Swaps in a minibinder against a phospholipid transport protein

An exposed tyrosine, offering both an aromatic face and a hydroxyl, marked the site on the target, a gammaproteobacterial phospholipid transport system transporter-binding protein. The starting design, an 84-residue minibinder, laid two helices across this site. All structures and binding outcomes here were computed predictions, and none was measured.

Target sequence: MTPTLTETAPGRFELAGEVTFATVTRLWQRSRSQLARCRGSVTLDLGGIEHADSAAFALLLEWLRLARCRGFELRLIHPPERLRTMARAYDLDVILPFHG

Starting design: MSRREQRRRLKSLLDMLYDLFEGAGDADGIRFFLEARESILDALTDPEIRDILADVMDGLAAAEDAAERREVLERARREVRRLI

Computed backbone of the complex, before any changes:
């Protein structure tokens, strides 16, 4: 499944599809330009992720860095349970801004 | 975050890198991960611990094939285990 990042309202994005080593480069390239224009608080809904591997965390860290560089707050909502489990295994659940 | 906690995080990040390179093998995934170097380093704040990870990332970028990347990671994991 081709991943998509869609702005559904100002500062609200939905991520859907496959977020894996095969897809993260294109997803980063597209998302970078979309998110670089953001200010204030940005919410990224992860509920549409169908499959993710460890490459997803490199992408999430890139988005977190972009948020810091641009000065906006990043919020990650509805992470699939598998993604949460992987985040805990990698000790990244305390760094990544997961919000209910 | 304490220096001990950052050493633990370094180990977890090396495990993440190992899982990626063992599972992926895909050139696009590997390239993205190497280009995300600064974002990965930002998970650490202690300069000495950051430098260890930076050297690992540089070794991964310089490696010519999967076997060399695996050796870089296995060596790094042994070294970090010694520090913890």
């Amino acid at each position: 499944m081709t991943p998509t990042l869609t702005e559904t309202a100002p500062g609200r994005f939905e991520l859907a599809g496959e977020v894996t080593f095969a897809t993260v480069t294109r997803l980063w390239q597209r998302s970078r330009s979309q998110l670089a224009r953001c200010r204030g608080s940005v919410t990224l809904d992860l509920g549409g992720i169908e499959h993710a591997d460890s490459a997803a965390f490199a992408l999430l860290l890139e988005w977190l860095r972009l948020a810091r560089c641009r000065g906006f707050e990043l919020r990650l909502i509805h992470p699939p349970e598998r993604l949460r489990t992987m985040a805990r295994a990698y000790d990244l659940d305390v760094i990544l801004p997961f919000h209910g | 975050m304490s220096r001990r906690e950052q050493r633990r995080r370094l180990k977890s990040l090396l495990d993440m890198l190992y899982d990626l390179f063992e599972g992926a093998g895909d050139a696009d995934g590997i390239r993205f991960f190497l280009e995300a170097r600064e974002s990965i380093l930002d998970a650490l704040t202690d300069p000495e611990i950051r430098d260890i990870l930076a050297d690992v990332m540089d070794g991964l970028a310089a490696a010519e094939d999967a076997a060399e990347r695996r050796e870089v990671l296995e060596r790094a994991r042994r070294e970090v285990r010694r520090l913890i």

The binder's first helix ran past target Asp91 and the tyrosine, Tyr90, toward Ser54 and Phe21. Its second covered a largely hydrophobic patch around target Trp28 and Ala58, then reached Glu62 and Arg65. Each mutant was made from, and compared with, the best design so far, called the template.

Mutant 1. Binder alanine 36, which rested against target Glu62 from the second helix, was swapped to leucine. The prediction flagged this as probably looser than the template. Leucine added a contact with target Ala58, but binder Phe32 lost Glu62 and binder Asp28 lost its hydrogen bond to target Thr25. The extra bulk may have lifted the helix.

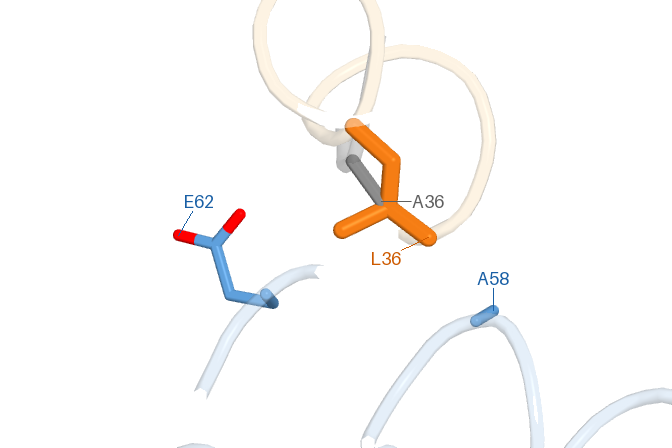
Alanine 36 to leucine, with the old side chain gray, the new one orange, and target Ala58 and Glu62 blue. Here and below, any dashes link polar atoms that lie close in one sampled model; the text follows the consensus of the predictions, so the two can differ.

Mutant 2. Three swaps came together: leucine 20 to tyrosine in the first helix, with glycine 29 to alanine and alanine 43 to valine in the second. Leu20 had touched target Phe21 and Ala55 and made a backbone hydrogen bond to Ser54, Gly29 had bonded backbone to backbone with Phe21, and Ala43 had grazed target Ile95. The set was predicted to be an improvement and became the template. Tyrosine added packing against Ser54, alanine traded the hydrogen bond for packing against Phe21, and valine reached target Leu61 and Ile95. Fuller packing probably helped, though no single swap could be credited.

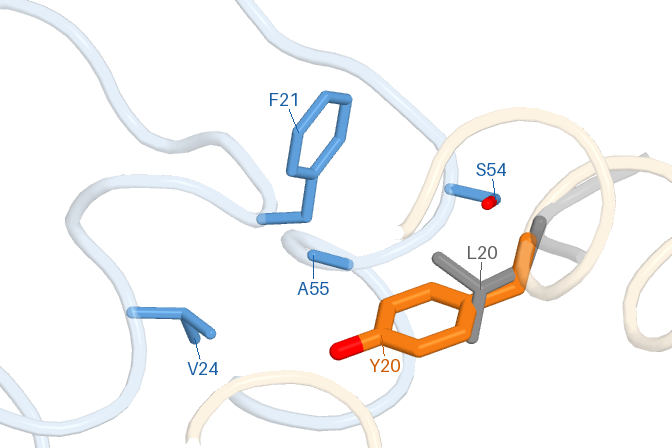
Leucine 20 to tyrosine, beside target Phe21, Val24, Ser54 and Ala55.

Mutant 3. Binder aspartate 28, whose backbone bonded to target Thr25 from the second helix, was swapped to glutamate. With this in place, the modelled binder plausibly bound about the same, and the template stayed. Glutamate kept the bond and leaned against Thr25, apparently adding little.

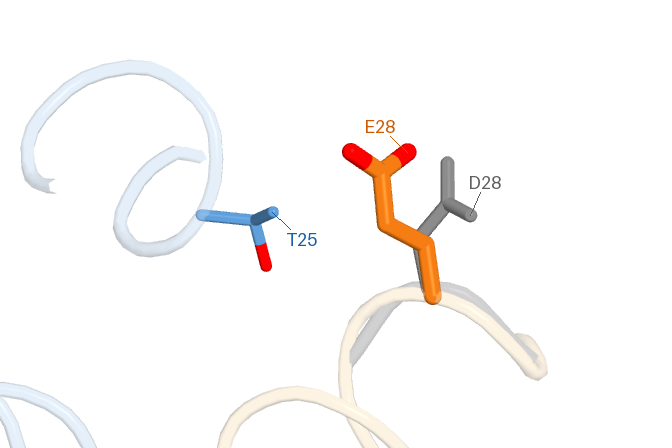
Aspartate 28 to glutamate, beside target Thr25.

Mutant 4. Binder methionine 16, lying against target Tyr90 from the first helix, was swapped to tyrosine. The predicted effect on binding was strongly unfavorable. The binder could no longer be placed reliably, perhaps because a rigid ring could not fit where the flexible methionine had.

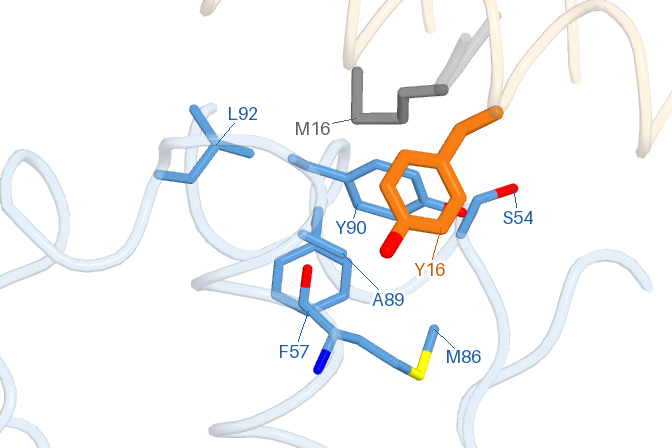
Methionine 16 to tyrosine, overlaid on the template's pose near target Ser54, Phe57 and Tyr90.

Mutant 5. Binder phenylalanine 32, in the second helix, was swapped to leucine. Its ring had nestled among target Val24, Thr25, Trp28, Ala58, Leu59 and Glu62. Predicted binding was severely impaired, and no dependable arrangement of the complex emerged. Leucine was hydrophobic too, so the ring's size and flat shape probably mattered.

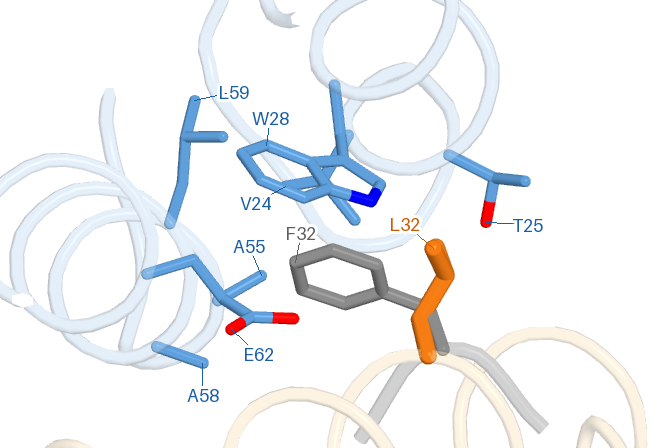
Phenylalanine 32 to leucine, overlaid on the template's pose near target Val24, Trp28, Ala58 and Leu59.

Mutant 6. Binder aspartate 19, hydrogen-bonded to target Tyr90 from the first helix, was swapped to leucine. Computed affinity worsened. Leucine found no lasting partner, and binder Tyr20 lost its backbone bond to target Ser54. The Tyr90 hydroxyl presumably favored an acceptor, which a hydrocarbon could not supply.

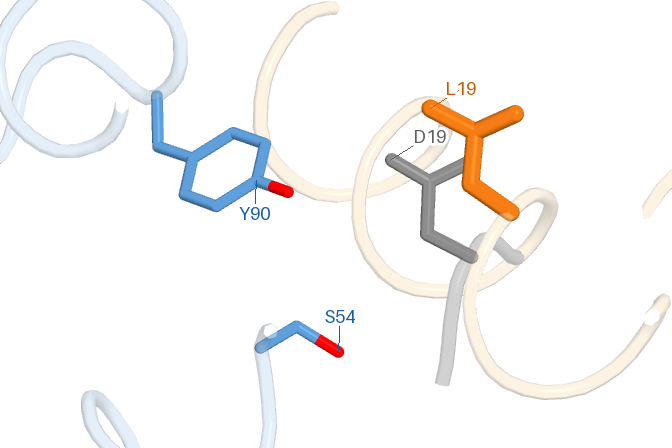
Aspartate 19 to leucine, beside target Ser54 and Tyr90.

Mutant 7. Binder alanine 29, set against target Phe21 early in the second helix, was swapped to tryptophan. This was modelled as probably far looser than the template. The indole only brushed target Thr25. Binder Glu35 gained a salt bridge to target Arg32, but binder Phe33 and Ala36 lost target Ala58 and Glu62, respectively, suggesting that the large ring had displaced the helix.

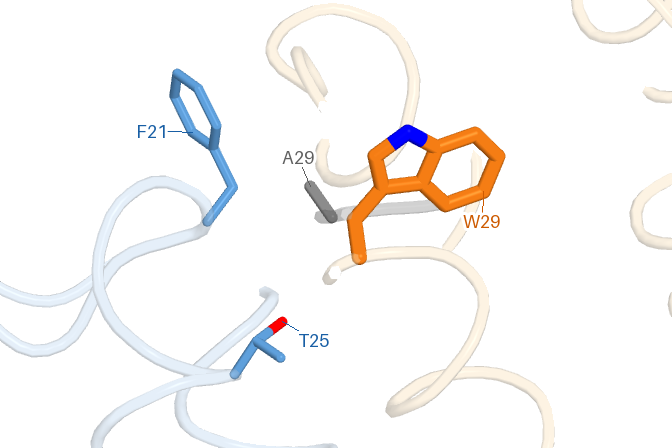
Alanine 29 to tryptophan, beside target Phe21 and Thr25.

Mutant 8. The binder swaps were aspartate 19 to glutamate, tyrosine 20 to alanine and valine 43 to leucine. On the target, the aspartate had bonded to Tyr90, the tyrosine had met Phe21, Ser54 and Ala55, and the valine had touched Leu61 and Ile95. The prediction made this a likely setback. Glutamate touched Tyr90 without the hydrogen bond, alanine kept only Phe21, and leucine retained valine's partners. Binder Phe33 gained packing, but binder Arg9 and Asp28 lost hydrogen bonds. The losses plausibly outweighed the gains, though the swaps could not be separated.

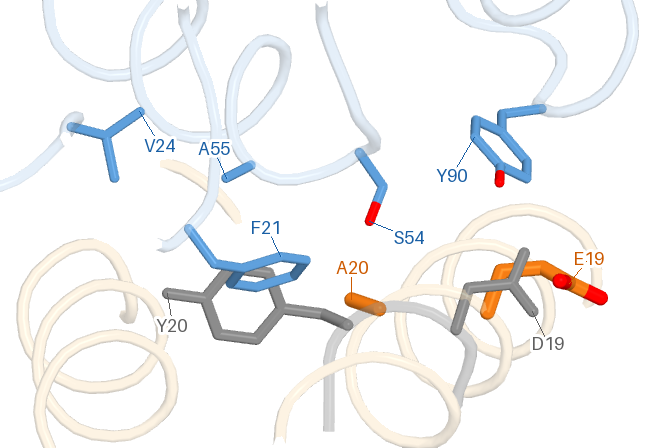
Tyrosine 20 to alanine and aspartate 19 to glutamate, near target Phe21, Ser54, Ala55 and Tyr90.

Mutant 9. Binder aspartate 42, salt-bridged to target Arg65 from the second helix, was swapped to glutamate. The binder was expected to hold the target about as well, and the swap was not kept. The bridge survived with some added packing, so the flexible arginine seemed to accommodate either length of acid.

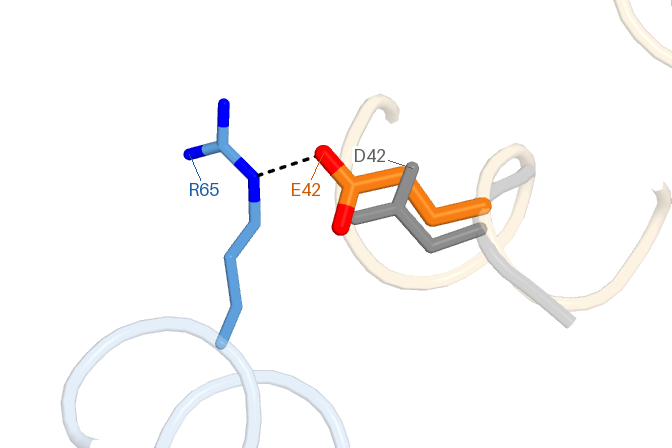
Aspartate 42 to glutamate, beside target Arg65.

Mutant 10. This combined glutamate 5 to aspartate and arginine 9 to alanine, both in the first helix, with phenylalanine 32 to histidine. Glu5 had skimmed target Asp91, while Arg9 had engaged that residue's charge and backbone and touched target Ile95. Phe32 had occupied the patch by target Trp28. The computed effect was heavily unfavorable, leaving no trustworthy placement. A polar ring in a greasy patch, the missing salt bridge, or both could have been responsible.

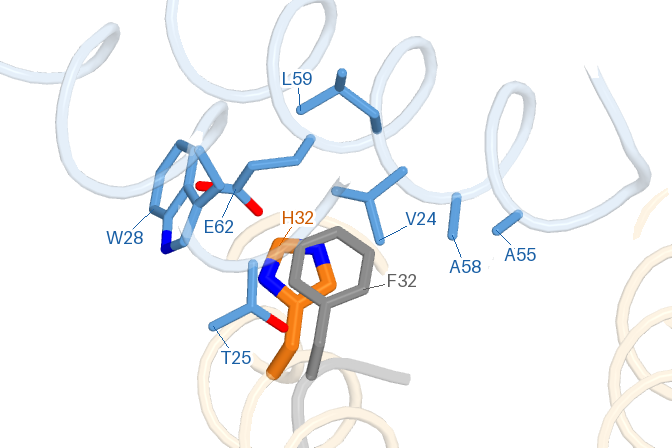
Phenylalanine 32 to histidine, among target Val24, Trp28, Ala58, Leu59 and Glu62.

Mutant 11. Here the binder swaps were arginine 9 to leucine, serine 12 to leucine and phenylalanine 32 to lysine. The old residues had met the target around Asp91, Tyr90 and Trp28, respectively. Modelled binding was greatly impaired, and the binder's position became uncertain. Burying lysine's charge was a plausible cause, but either first-helix swap could have contributed.

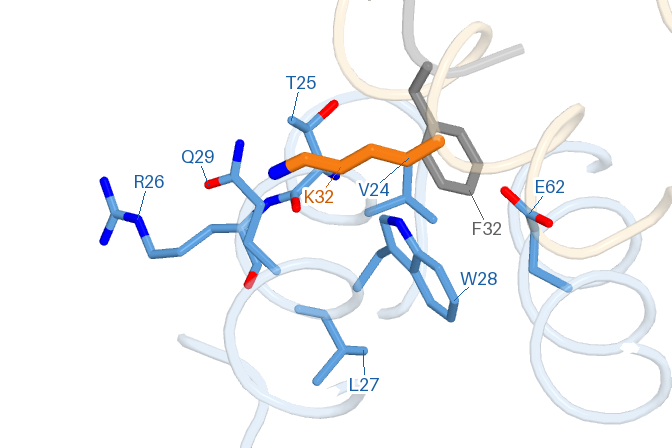
Phenylalanine 32 to lysine, overlaid on the template's pose near target Val24, Thr25, Trp28 and Glu62.

Mutant 12. Binder serine 12, against target Tyr90 from the first helix, was swapped to alanine. Predicted affinity improved, and this became the template. Alanine kept the contact, and neighboring Leu13 now reached target Leu92. A methyl group probably suited the aromatic surface better than a hydroxyl, and alanine's preference for helices may have helped.

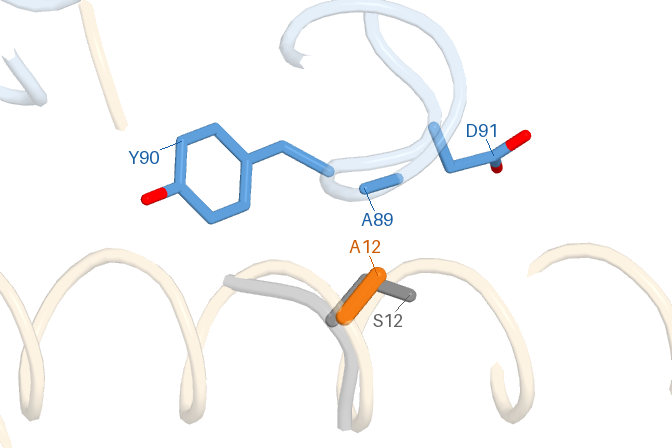
Serine 12 to alanine, beside target Ala89, Tyr90 and Asp91.

Mutant 13. Binder methionine 16, still against target Tyr90, was swapped to isoleucine. The prediction marked it as probably much looser than the template. Isoleucine touched target Ser54 and Tyr90, but binder Asp19 and Tyr20 lost their hydrogen bonds, and Leu13 slipped off target Leu92. Together with the tyrosine swap, this suggested a space suited to a slender, unbranched chain.

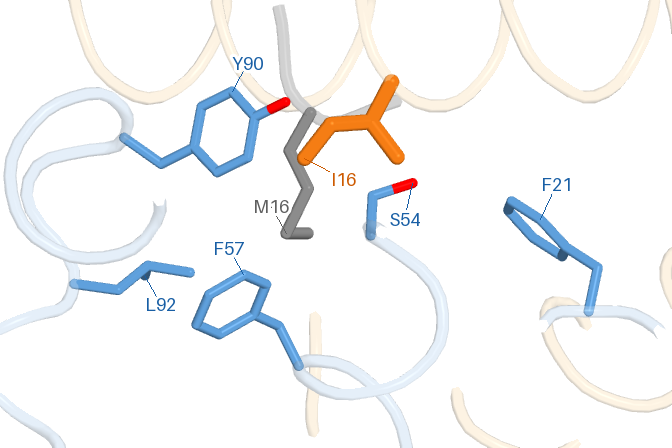
Methionine 16 to isoleucine, near target Ser54, Phe57, Tyr90 and Leu92.

Mutant 14. Binder serine 39, in the second helix, was swapped to aspartate. It had sat among target Leu61, Glu62 and Arg65, hydrogen-bonding to the glutamate. This was predicted to be a major setback, with no convincing docked arrangement. Replacing a hydroxyl donor with a carboxylate probably repelled Glu62, despite the nearby arginine.

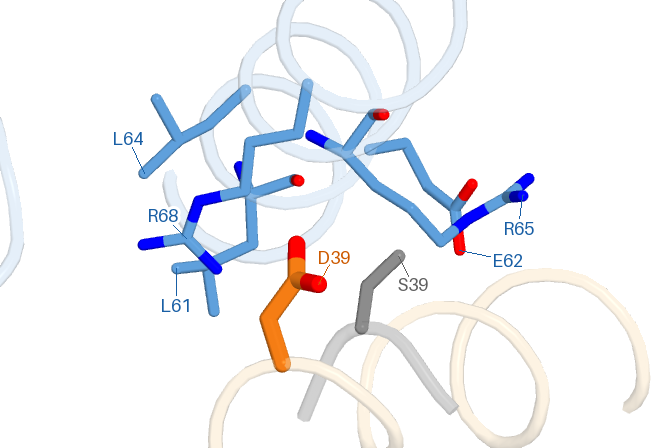
Serine 39 to aspartate, near target Leu61, Glu62 and Arg65.

Mutant 15. Binder leucine 13, touching target Leu92 from the first helix, was swapped to alanine. With alanine in place, the modelled binder plausibly bound far worse. That contact vanished, and binder Arg9 lost its packing and backbone bond with target Asp91. Leucine may also have supported this stretch of helix and so positioned the arginine.

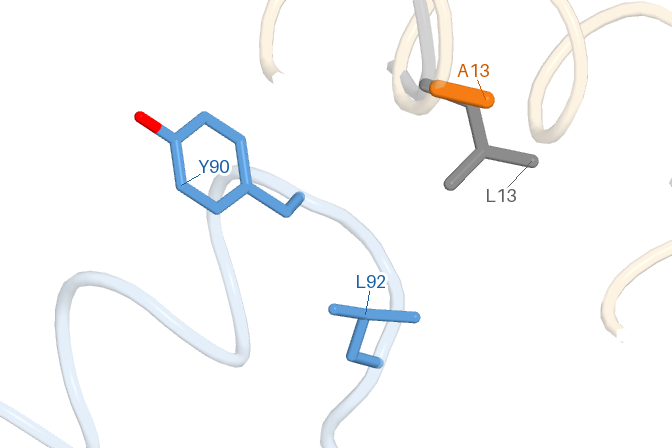
Leucine 13 to alanine, beside target Tyr90 and Leu92.

Mutant 16. Binder tyrosine 20, which met target Phe21, Ser54 and Ala55, was swapped to tryptophan. The predicted effect was strongly favorable, and this became the template. Tryptophan hydrogen-bonded to the Ser54 backbone and lay against target Ser54, Phe57 and Ala58, while binder Phe33 took over Phe21 and Ala55. A broad ring carrying its own donor apparently outweighed the contacts lost between binder Leu13 and target Leu92, and binder Val43 and target Leu61.

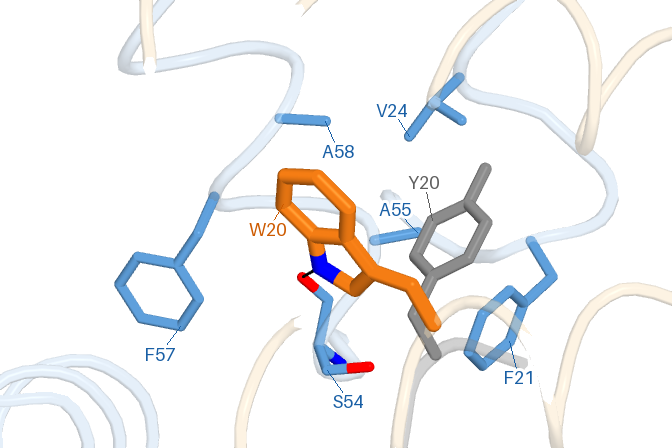
Tyrosine 20 to tryptophan, near target Phe21, Ser54, Phe57 and Ala58.

Mutant 17. Aspartate 28 to glutamate was tried on the new template, where the aspartate's backbone still bonded to target Thr25. Predicted binding was essentially preserved, and the template stayed. This time packing against Thr25 replaced the bond, seemingly an even trade.

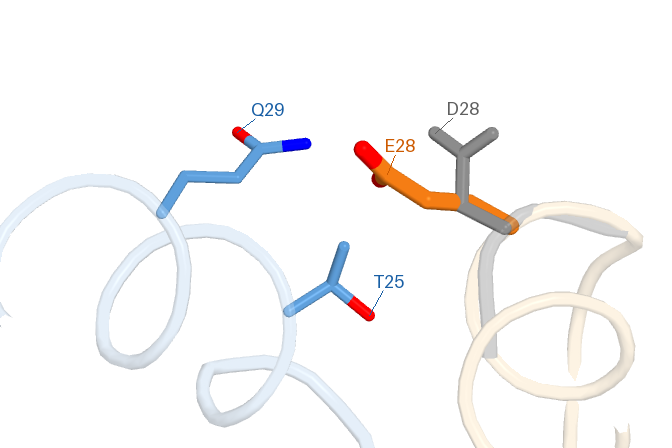
Aspartate 28 to glutamate, beside target Thr25 and Gln29.

Mutant 18. Binder methionine 1, in the terminal loop and scarcely reaching target Asp91, was swapped to arginine. Computed affinity was roughly maintained, and the swap was not kept. Arginine found no stable partner, probably lying too far out to matter. Binder Val43 gained target Leu61 and Leu92, a distant change that the local contacts did not explain.

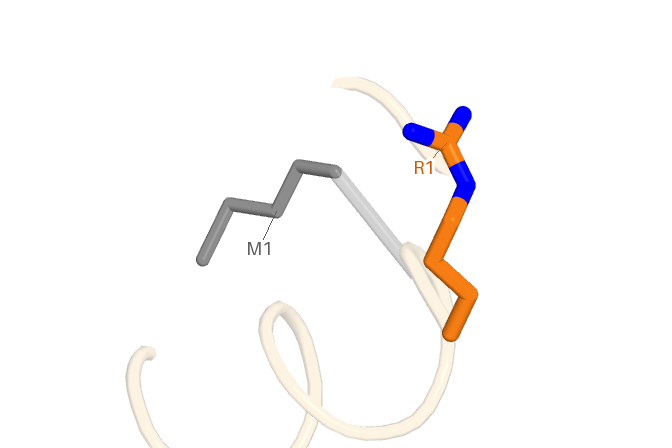
Methionine 1 to arginine, with the old binder overlaid on the new pose and no target residue close enough to draw.

The best design was mutant 16, predicted to bind far better than the start. It carried serine 12 to alanine, leucine 20 to tryptophan, glycine 29 to alanine and alanine 43 to valine, and its interface was modelled with confidence.

Final design: MSRREQRRRLKALLDMLYDWFEGAGDADAIRFFLEARESILDVLTDPEIRDILADVMDGLAAAEDAAERREVLERARREVRRLI

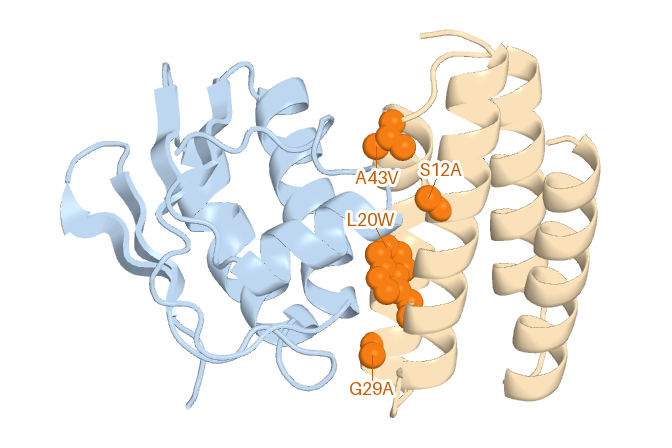
The whole final complex, with the target pale blue, the binder pale orange, and side chains that differ from the start as orange spheres.

Overall, the predictions favored two aromatic anchors on the binder: phenylalanine at 32, in the patch by target Trp28, and tryptophan at 20, against target Ser54 and Phe57. Around target Tyr90 they favored a small alanine at 12, a flexible methionine at 16 and a hydrogen-bonding aspartate at 19, with leucine retained at 13. The best design also paired binder Arg9 with target Asp91, binder Ser39 with target Glu62, and binder Val43 with target Ile95. Either acid served at binder position 42, opposite target Arg65, and at 28.

The predictions argued against bulk at binder positions 29 and 36, where the second helix ran close to the target, and against a ring or branching near the backbone at 16. They also disfavored a hydrophobic residue at 19, an acid at 39, and every replacement tried for the phenyl ring at 32.